Q: The target is a HicB-like antitoxin domain-containing protein from Bacteria candidate phyla: MKNKLSFYQIVVEPCEEGGFFATCPLLQGCHAEGETFGEAIDNIKDVIQAHLDVRQENGEIIPSIEFKSFPKINFQVLVPVR

The starting antibody Fv, numbered sequentially along each chain, is: VH: QVQLVQSGAEVKKPGASVKVSCKAFGYNSTHHFMNWVRQAPGQGLEWVGWINPKDGTTRYAQKFQGRVTMTRDTSISTAYMELSRLRSDDTAVYYCARLPPVPSPSTGYYWGQGTMVTVSS VL: DIQMTQSPSSVSASVGDRVTIACQASQSISKFVNWYQQRPGKAPQLLIYKASTLYSGVPSRFSGSGSGTDFTLTINSLQPEDFATYYCQQLIVIDSTFGGGTKLEIK

This is the structural model for those sequences.
Amino acid sequence: MKNKLSFYQIVVEPCEEGGFFATCPLLQGCHAEGETFGEAIDNIKDVIQAHLDVRQENGEIIPSIEFKSFPKINFQVLVPVR
Amino acid sequence: QVQLVQSGAEVKKPGASVKVSCKAFGYNSTHHFMNWVRQAPGQGLEWVGWINPKDGTTRYAQKFQGRVTMTRDTSISTAYMELSRLRSDDTAVYYCARLPPVPSPSTGYYWGQGTMVTVSS
Amino acid sequence: DIQMTQSPSSVSASVGDRVTIACQASQSISKFVNWYQQRPGKAPQLLIYKASTLYSGVPSRFSGSGSGTDFTLTINSLQPEDFATYYCQQLIVIDSTFGGGTKLEIK
């Protein structure tokens, strides 16, 4: 049995005025903001899902990646130094 | 202290073009989409389109497709909207606006002061 | 494109009244509706985002609700400064659209 996941790369940038700006380049117009790094990630995930829901309702095919076993996911987090 | 400052009012004849500028202060303009919204006198708000200043990609409302061009100059933090083949029903106040779908208190939500464009013969 | 149908187009009310304004999307947009207040001669100001979250500095007499296609803005105990025009907006999918607006007038 093959597993399929939809991965969407995001870009999260700190804003000079405070907070964080997130975009999803594969989804035109997909962006969100947050007070913290984590909030920006949570918000962009919600926006991505809304984009996918509307695109699927319109009959668009959602890109996915097939894999044979569940992959390990490594990532780095941005932590402000206080 | 985020501020969007637009160019001054314009009076144009039918068939002409107008180019409105919007200069961003207090933030990195490449970190946020810029929207253009217009409002004819006594009428509602009408979305014209957006530009992503980072890469220059655009999206226009279907009504304006083929007549509007949005550009930016990141070196002076300025976005532009040009509307061509003007008609009298293009008379409106044109706003630039930073309109994220999920704003935050720190990054915020901002409108320019508006630019009146009057099209009359 | 997603259309936003806003009703009523106008409402007449008194200070202290409760007013409800409706907005309907032509397809599901989850909870991604914003509400704006516009006073004459001024740019619109954000009241509510994500259907029900108050924007910073907005009085608690404003509230929003809804998900999917049907959304409402409620103003409890109207104040003199609340007489303005109100707009809903979707901006989550590629395009953005505003509702037609609701003018709230003093009775």
């Amino acid at each position: 049995m093959k597993n399929k996941l939809s991965f969407y790369q995001i870009v999260v940038e700190p804003c000079e005025e405070g907070g964080f700006f997130a975009t999803c380049p594969l989804l035109q117009g997909c962006h969100a903001e947050g007070e913290t790094f984590g909030e920006a990630i949570d918000n962009i995930k919600d926006v991505i899902q809304a984009h996918l829901d509307v695109r699927q309702e319109n009959g668009e095919i959602i890109p996915s990646i097939e894999f044979k076993s569940f992959p390990k996911i490594n990532f780095q987090v941005l932590v402000p130094v206080r | 202290q985020v501020q969007l400052v637009q160019s001054g009012a314009e009076v144009k004849k039918p068939g002409a073009s107008v180019k409105v500028s919007c200069k961003a202060f207090g933030y990195n303009s490449t970190h946020h989409f810029m929207n253009w919204v217009r409002q004819a006198p006594g009428q509602g708000l009408e979305w014209v389109g957006w530009i992503n200043p980072k890469d220059g990609t655009t999206r226009y409302a279907q009504k304006f497709q083929g007549r509007v061009t949005m550009t930016r100059d990141t070196s002076i933090s300025t976005a532009y909207m040009e509307l061509s083949r003007l008609r009298s029903d293009d008379t409106a106040v044109y706003y630039c606006a930073r309109l994220p779908p999920v704003p935050s208190p720190s990054t915020g939500y901002y409108w320019g002061q508006g630019t009146m464009v009057t099209v009359s013969s | 494109d997603i259309q936003m149908t806003q009703s009523p187009s106008s409402v007449s009310a008194s200070v202290g009244d409760r007013v409800t304004i409706a907005c309907q999307a032509s397809q599901s947009i989850s909870k991604f509706v914003n509400w704006y207040q516009q006073r004459p001669g001024k740019a619109p100001q954000l009241l509510i985002y994500k259907a029900s979250t108050l924007y910073s500095g907005v009085p608690s007499r404003f509230s929003g609700s809804g998900s999917g296609t049907d959304f409402t803005l409620t103003i409890n105990s109207l104040q003199p400064e609340d007489f303005a025009t109100y707009y809903c907006q979707q901006l989550i999918v590629i395009d953005s659209t505003f509702g037609g607006g609701t003018k709230l007038e003093i009775k």

A: All structures and outcomes here are computed predictions, unchecked by experiment.

Q: Heavy-chain P105 rests against target E35. Is predicted binding tighter or looser after P105T?

A: Neither, really. Threonine hydrogen-bonds to E35, but heavy-chain S104 loses its own bond there, so the changes may cancel.

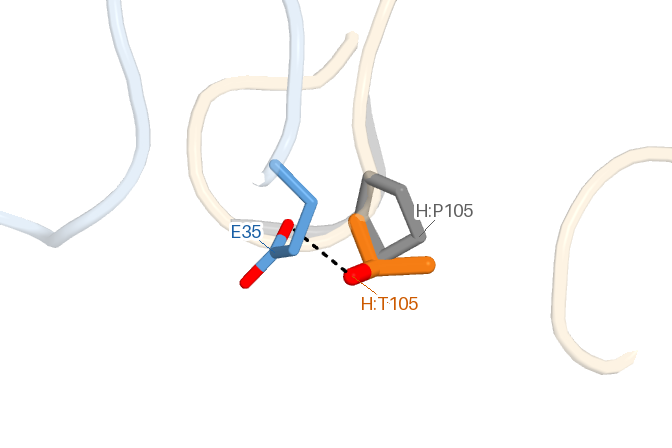
Heavy-chain P105T beside target E35, with the old side chain gray, the new one orange and target residues blue. The close-ups each come from a single predicted structure, whose polar contacts are dashed; the description keeps to bonds found in a majority of the models.

Q: Heavy-chain H32 hydrogen-bonds to target E17 and E33 and touches F21. Heavy-chain L99 grazes target H31, while heavy-chain V102 meets target A32, N43 and the E33 backbone. Is H32R+L99H+V102M predicted to strengthen or weaken binding?

A: Neither; it stays about the same. Arginine forms salt bridges with target E17 and E33, histidine finds no steady partner, and methionine keeps valine's contacts. Packing lost elsewhere may offset the bridges.

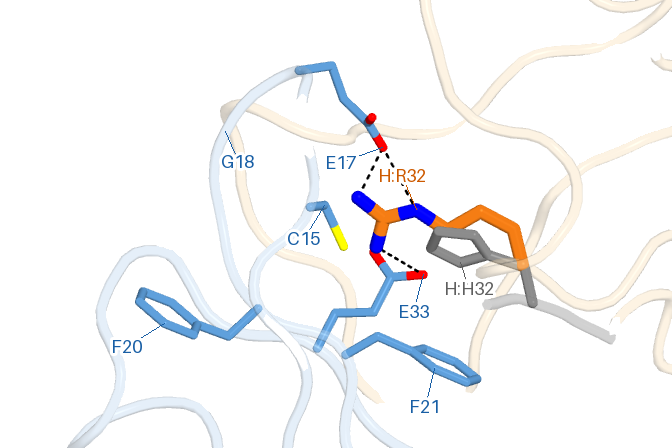
Heavy-chain H32R near target C15, E17, F21 and E33.

Q: Heavy-chain T57 has no steady contact. Light-chain I92 touches target V47 and A50, its backbone bonding to H51, and light-chain I94 skims target Q28, H51 and R55. How does heavy-chain T57D with light-chain I92V+I94P fare?

A: It fares better in the predictions and becomes the parent. Aspartate hydrogen-bonds to target Q28, valine keeps the A50 and H51 contacts, and proline stays peripheral. The new bond may help, but no mutation is isolated.

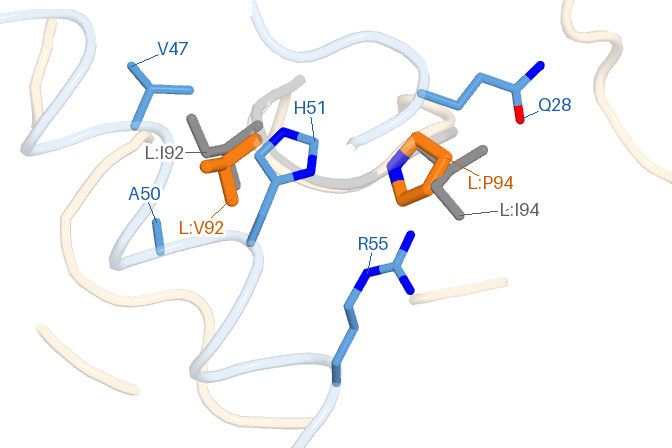
Light-chain I92V+I94P near target Q28, V47, A50, H51 and R55.

Q: Heavy-chain Y27 touches target E17, heavy-chain F33 covers target F21, G29 and H31, and heavy-chain V102 meets target N43. Is Y27S+F33L+V102H worse than the parent?

A: No, predicted binding is equivalent. Serine only brushes target E17, leucine retains just H31, and histidine still meets N43. Hydrogen bonds to target E33 also disappear, so the contacts don't explain this tolerance.

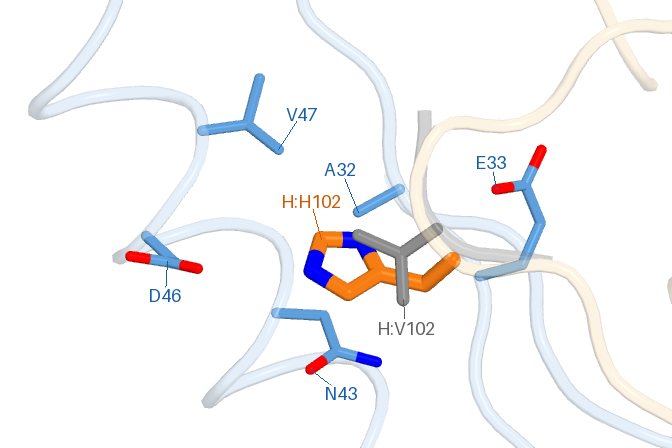
Heavy-chain V102H near target A32, E33 and N43.

Q: Heavy-chain S106 touches target G18 and hydrogen-bonds to E35. Where does S106T stand?

A: Level with the parent in predicted binding. Threonine preserves those contacts, probably because it also carries a hydroxyl.

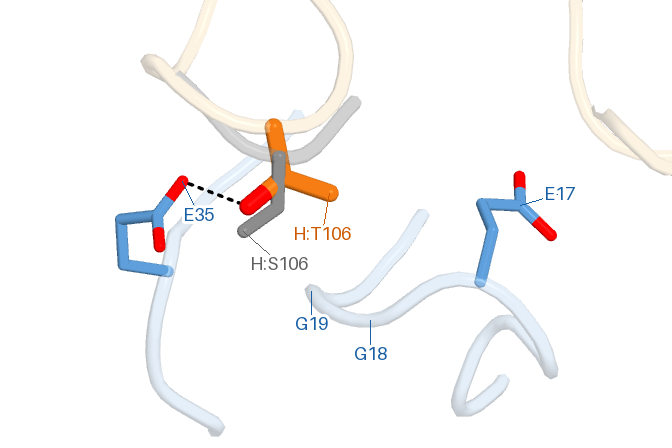
Heavy-chain S106T near target G18 and E35.

Q: Heavy-chain R98 forms a salt bridge with target E17, and light-chain V93 touches target V54. Tighter or looser after heavy-chain R98P + light-chain V93D?

A: Neither, as modelled. Both positions lose steady contact. Heavy-chain H31 gains packing against target C15 and F21, which may partly compensate.

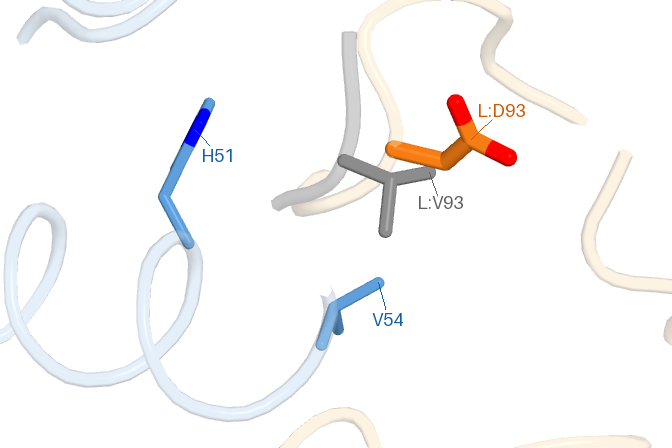
Light-chain V93D near target H51 and V54.

Q: Heavy-chain V102 lies against target N43. Should V102Y strengthen or weaken binding?

A: Predicted binding stays about the same. Tyrosine also reaches target V47 and hydrogen-bonds to D46, suggesting room for a ring but little reward for it.

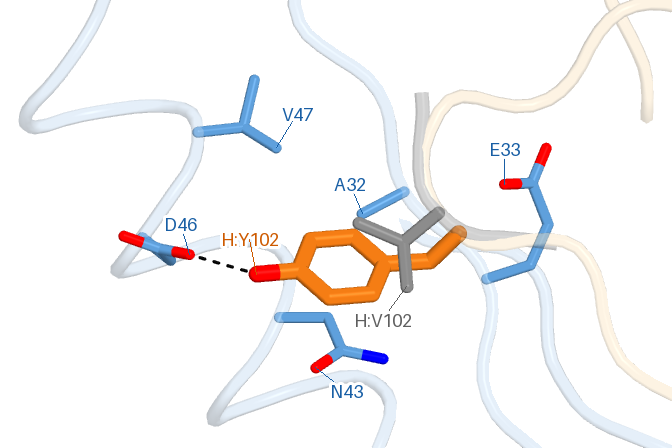
Heavy-chain V102Y near target N43, D46 and V47.

Q: Heavy-chain L99 only grazes target H31. How does the L99Y mutant fare?

A: About equally, by prediction. Tyrosine makes no lasting contact, and there is probably little to lose here.

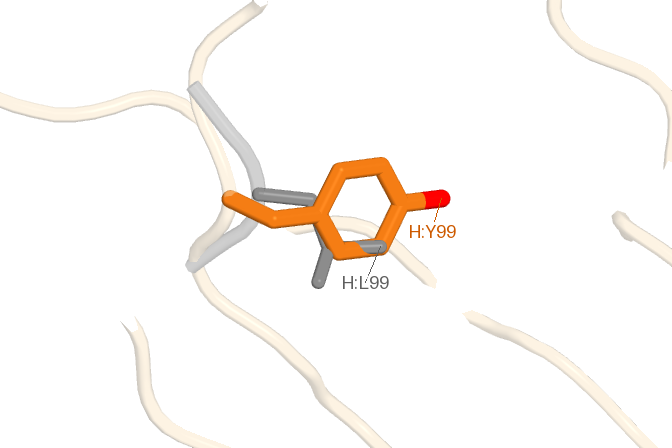
Heavy-chain L99Y, with no target residue close enough to draw.

Q: Heavy-chain N28 skims target E16, while heavy-chain S104 touches target G34 and hydrogen-bonds to E35. Is N28A+S104L worse?

A: No, it is computed to be equivalent. Alanine stays marginal. Leucine lies along target E33, G34 and E35, and its backbone bonds to E33, perhaps making up for the lost hydroxyl.

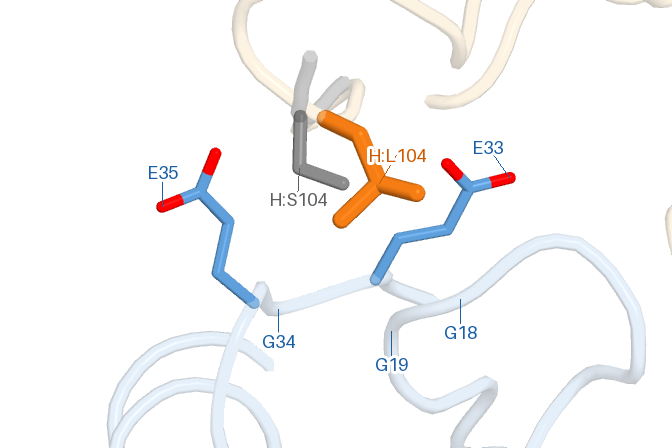
Heavy-chain S104L near target E33, G34 and E35.

Q: Given heavy-chain L99's faint contact with target H31, where does L99H alone stand?

A: Level with the parent in the predictions. Like tyrosine, histidine has no steady partner, suggesting this side chain contributes little directly.

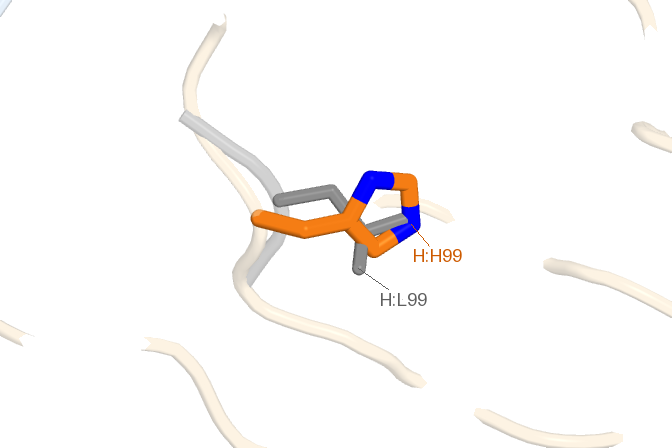
Heavy-chain L99H, with no target residue within drawing range.

Q: In CDR-H1, heavy-chain H31 hydrogen-bonds to target E13, and heavy-chain H32 bonds to target E17 and E33 and touches F21. Tighter or looser after H31R+H32F?

A: Tighter, as predicted, and this mutant becomes the parent. Arginine forms salt bridges with target E13 and E16 and lies against C15 and F21. Phenylalanine gives up the hydrogen bonds and sits against target C15, F21 and E33. Pairing the acids while covering the neighboring nonpolar patch plausibly helps, though neither mutation can be credited alone.

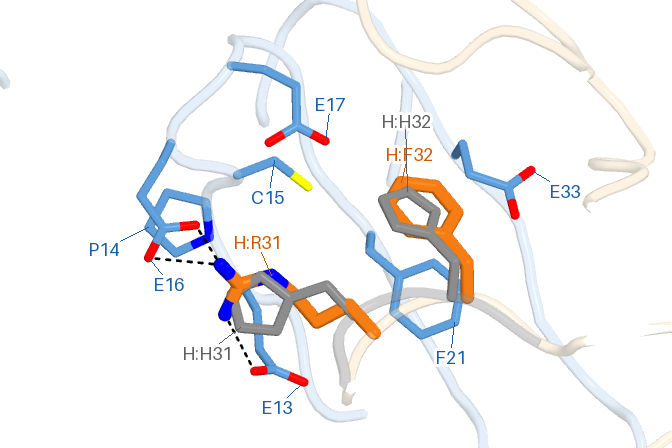
Heavy-chain H31R+H32F near target E13, C15, E16, F21 and E33.

Q: Heavy-chain P100, in CDR-H3, rests against target E33. Is P100S predicted to strengthen or weaken binding?

A: It is predicted to strengthen it, and is carried forward. Serine hydrogen-bonds to target E33, which probably suits a carboxylate better than proline's nonpolar ring does. Heavy-chain R31 also gains a bond to the target P14 backbone, and heavy-chain V102 settles against target A32.

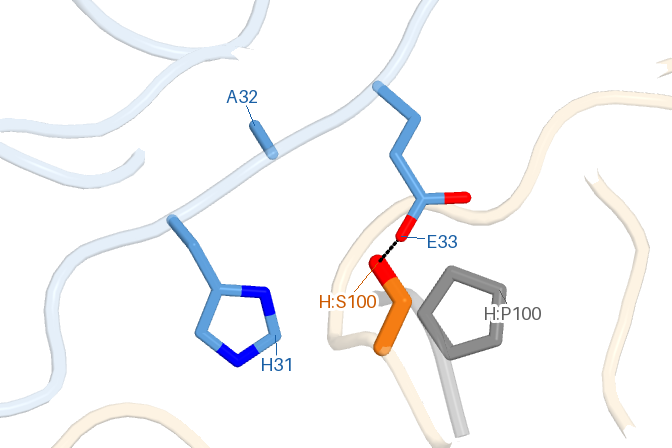
Heavy-chain P100S near target H31, A32 and E33.

Q: In this parent, heavy-chain R98 only brushes target E17. How does R98L fare?

A: It fares worse in predicted binding. Leucine has no steady contact. Losing positive charge near an acidic surface could matter, but the earlier mutant containing R98P holds level with its own parent, so the contacts leave this unexplained.

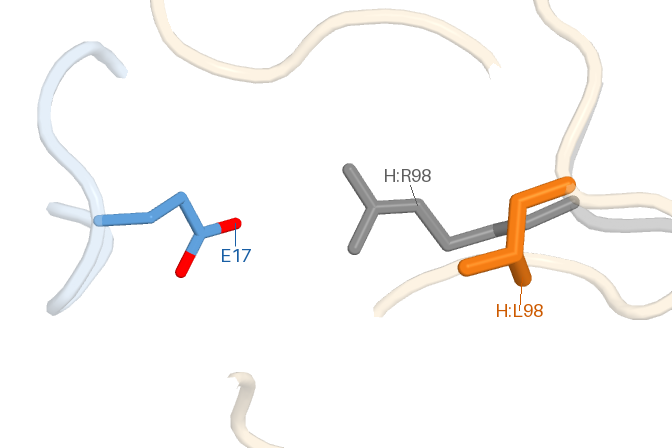
Heavy-chain R98L near target E17.

Q: Heavy-chain V102 touches target A32 and N43 and pairs backbone to backbone with E33. Is V102I worse?

A: No, it is equivalent as modelled. Isoleucine keeps those contacts and adds target V47. A backbone bond needs no particular side chain, which may partly explain this position's tolerance.

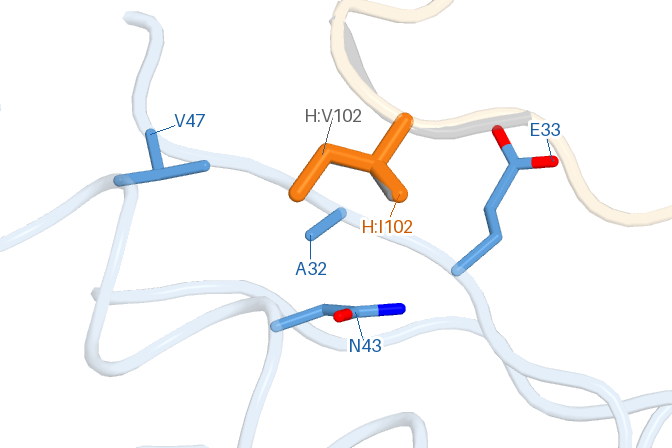
Heavy-chain V102I near target A32, E33, N43 and V47.

Q: Light-chain S28 lightly contacts target V54 and E57. Where does S28A stand?

A: Level with the parent, by prediction. Alanine loses those contacts, which are probably too faint to matter.

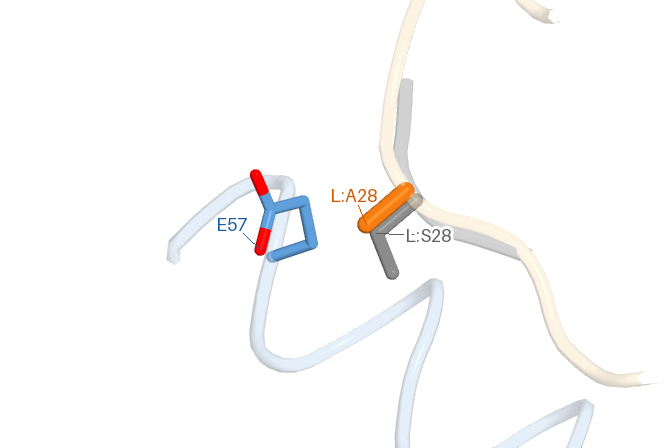
Light-chain S28A near target E57.

Q: Light-chain V92 touches target A50, and its backbone hydrogen-bonds to target H51. Tighter or looser after V92S?

A: Neither, in the predictions. Serine only skims both residues. Heavy-chain P101 gains contact with target V47, and light-chain P94 with target H51, possibly compensating.

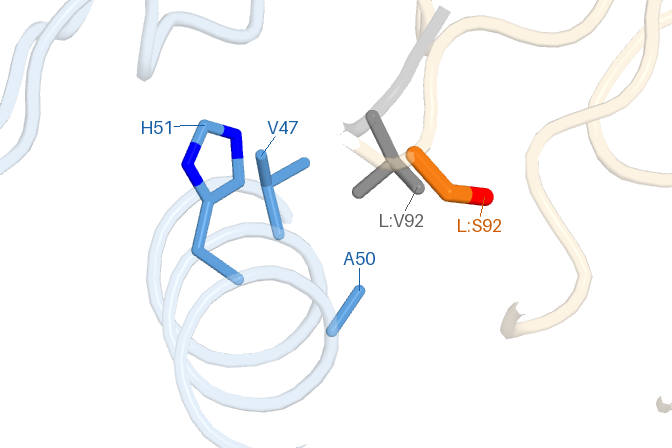
Light-chain V92S near target V47, A50 and H51.

Q: Heavy-chain N28 grazes target E16, heavy-chain F33 covers target F21, G29 and H31, and heavy-chain D57 hydrogen-bonds to target Q28. Should N28F+F33Y+D57L strengthen or weaken binding?

A: It is predicted to weaken it, so the parent stays. Tyrosine bonds to the target G29 backbone but leaves F21, and the new phenylalanine and leucine lack steady contacts. Heavy-chain R31 also loses its salt bridge with target E16. The lost polar interactions may be responsible, but no single mutation can be blamed.

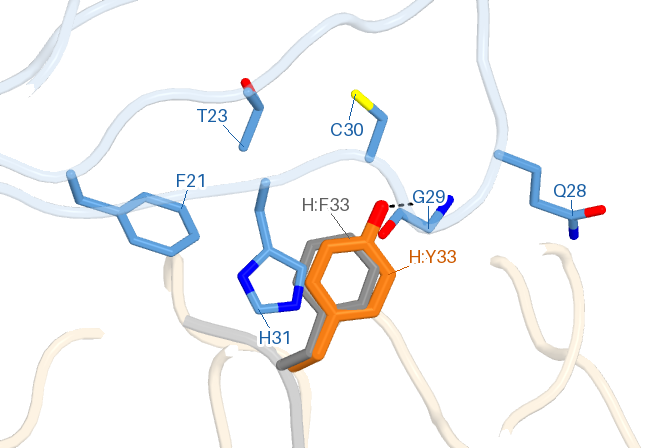
Heavy-chain F33Y near target F21, Q28, G29 and H31.

Q: Which design ranks best overall?

A: The one carrying heavy-chain H31R+H32F+T57D+P100S and light-chain I92V+I94P. It is predicted to bind far better than the start, with a confidently modelled interface.

Its sequence is: VH: QVQLVQSGAEVKKPGASVKVSCKAFGYNSTRFFMNWVRQAPGQGLEWVGWINPKDGDTRYAQKFQGRVTMTRDTSISTAYMELSRLRSDDTAVYYCARLSPVPSPSTGYYWGQGTMVTVSS VL: DIQMTQSPSSVSASVGDRVTIACQASQSISKFVNWYQQRPGKAPQLLIYKASTLYSGVPSRFSGSGSGTDFTLTINSLQPEDFATYYCQQLVVPDSTFGGGTKLEIK

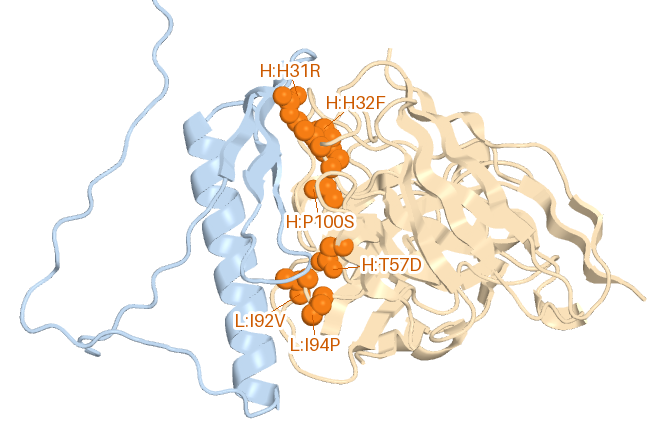
The final complex, with the target pale blue, the binder pale orange and side chains differing from the start as orange spheres.

Q: What does this target want from a binder?

A: The predictions favor positive charges and hydrogen-bond donors facing its glutamates. Heavy-chain R31 and K54 pair with target E13, the arginine also reaching E16. Hydroxyls at heavy-chain S100 and T107 meet target E33, and those at heavy-chain S104 and S106 meet target E35. Serine at heavy-chain 100 is the only gain traced to a single mutation.

The favored design also lays aromatic heavy-chain F32, F33 and W50 across the target surface formed by C15, F21, Q28, G29 and H31, and gives target Q28 a polar partner in heavy-chain D57. Light-chain F32, V92 and V93 cover the target helix from D46 to V54, though both valine positions tolerate polar replacements.

Extra bulk at heavy-chain 99 or 102 brings no predicted gain. The predictions argue against leucine at heavy-chain 98 and against the heavy-chain combination N28F+F33Y+D57L.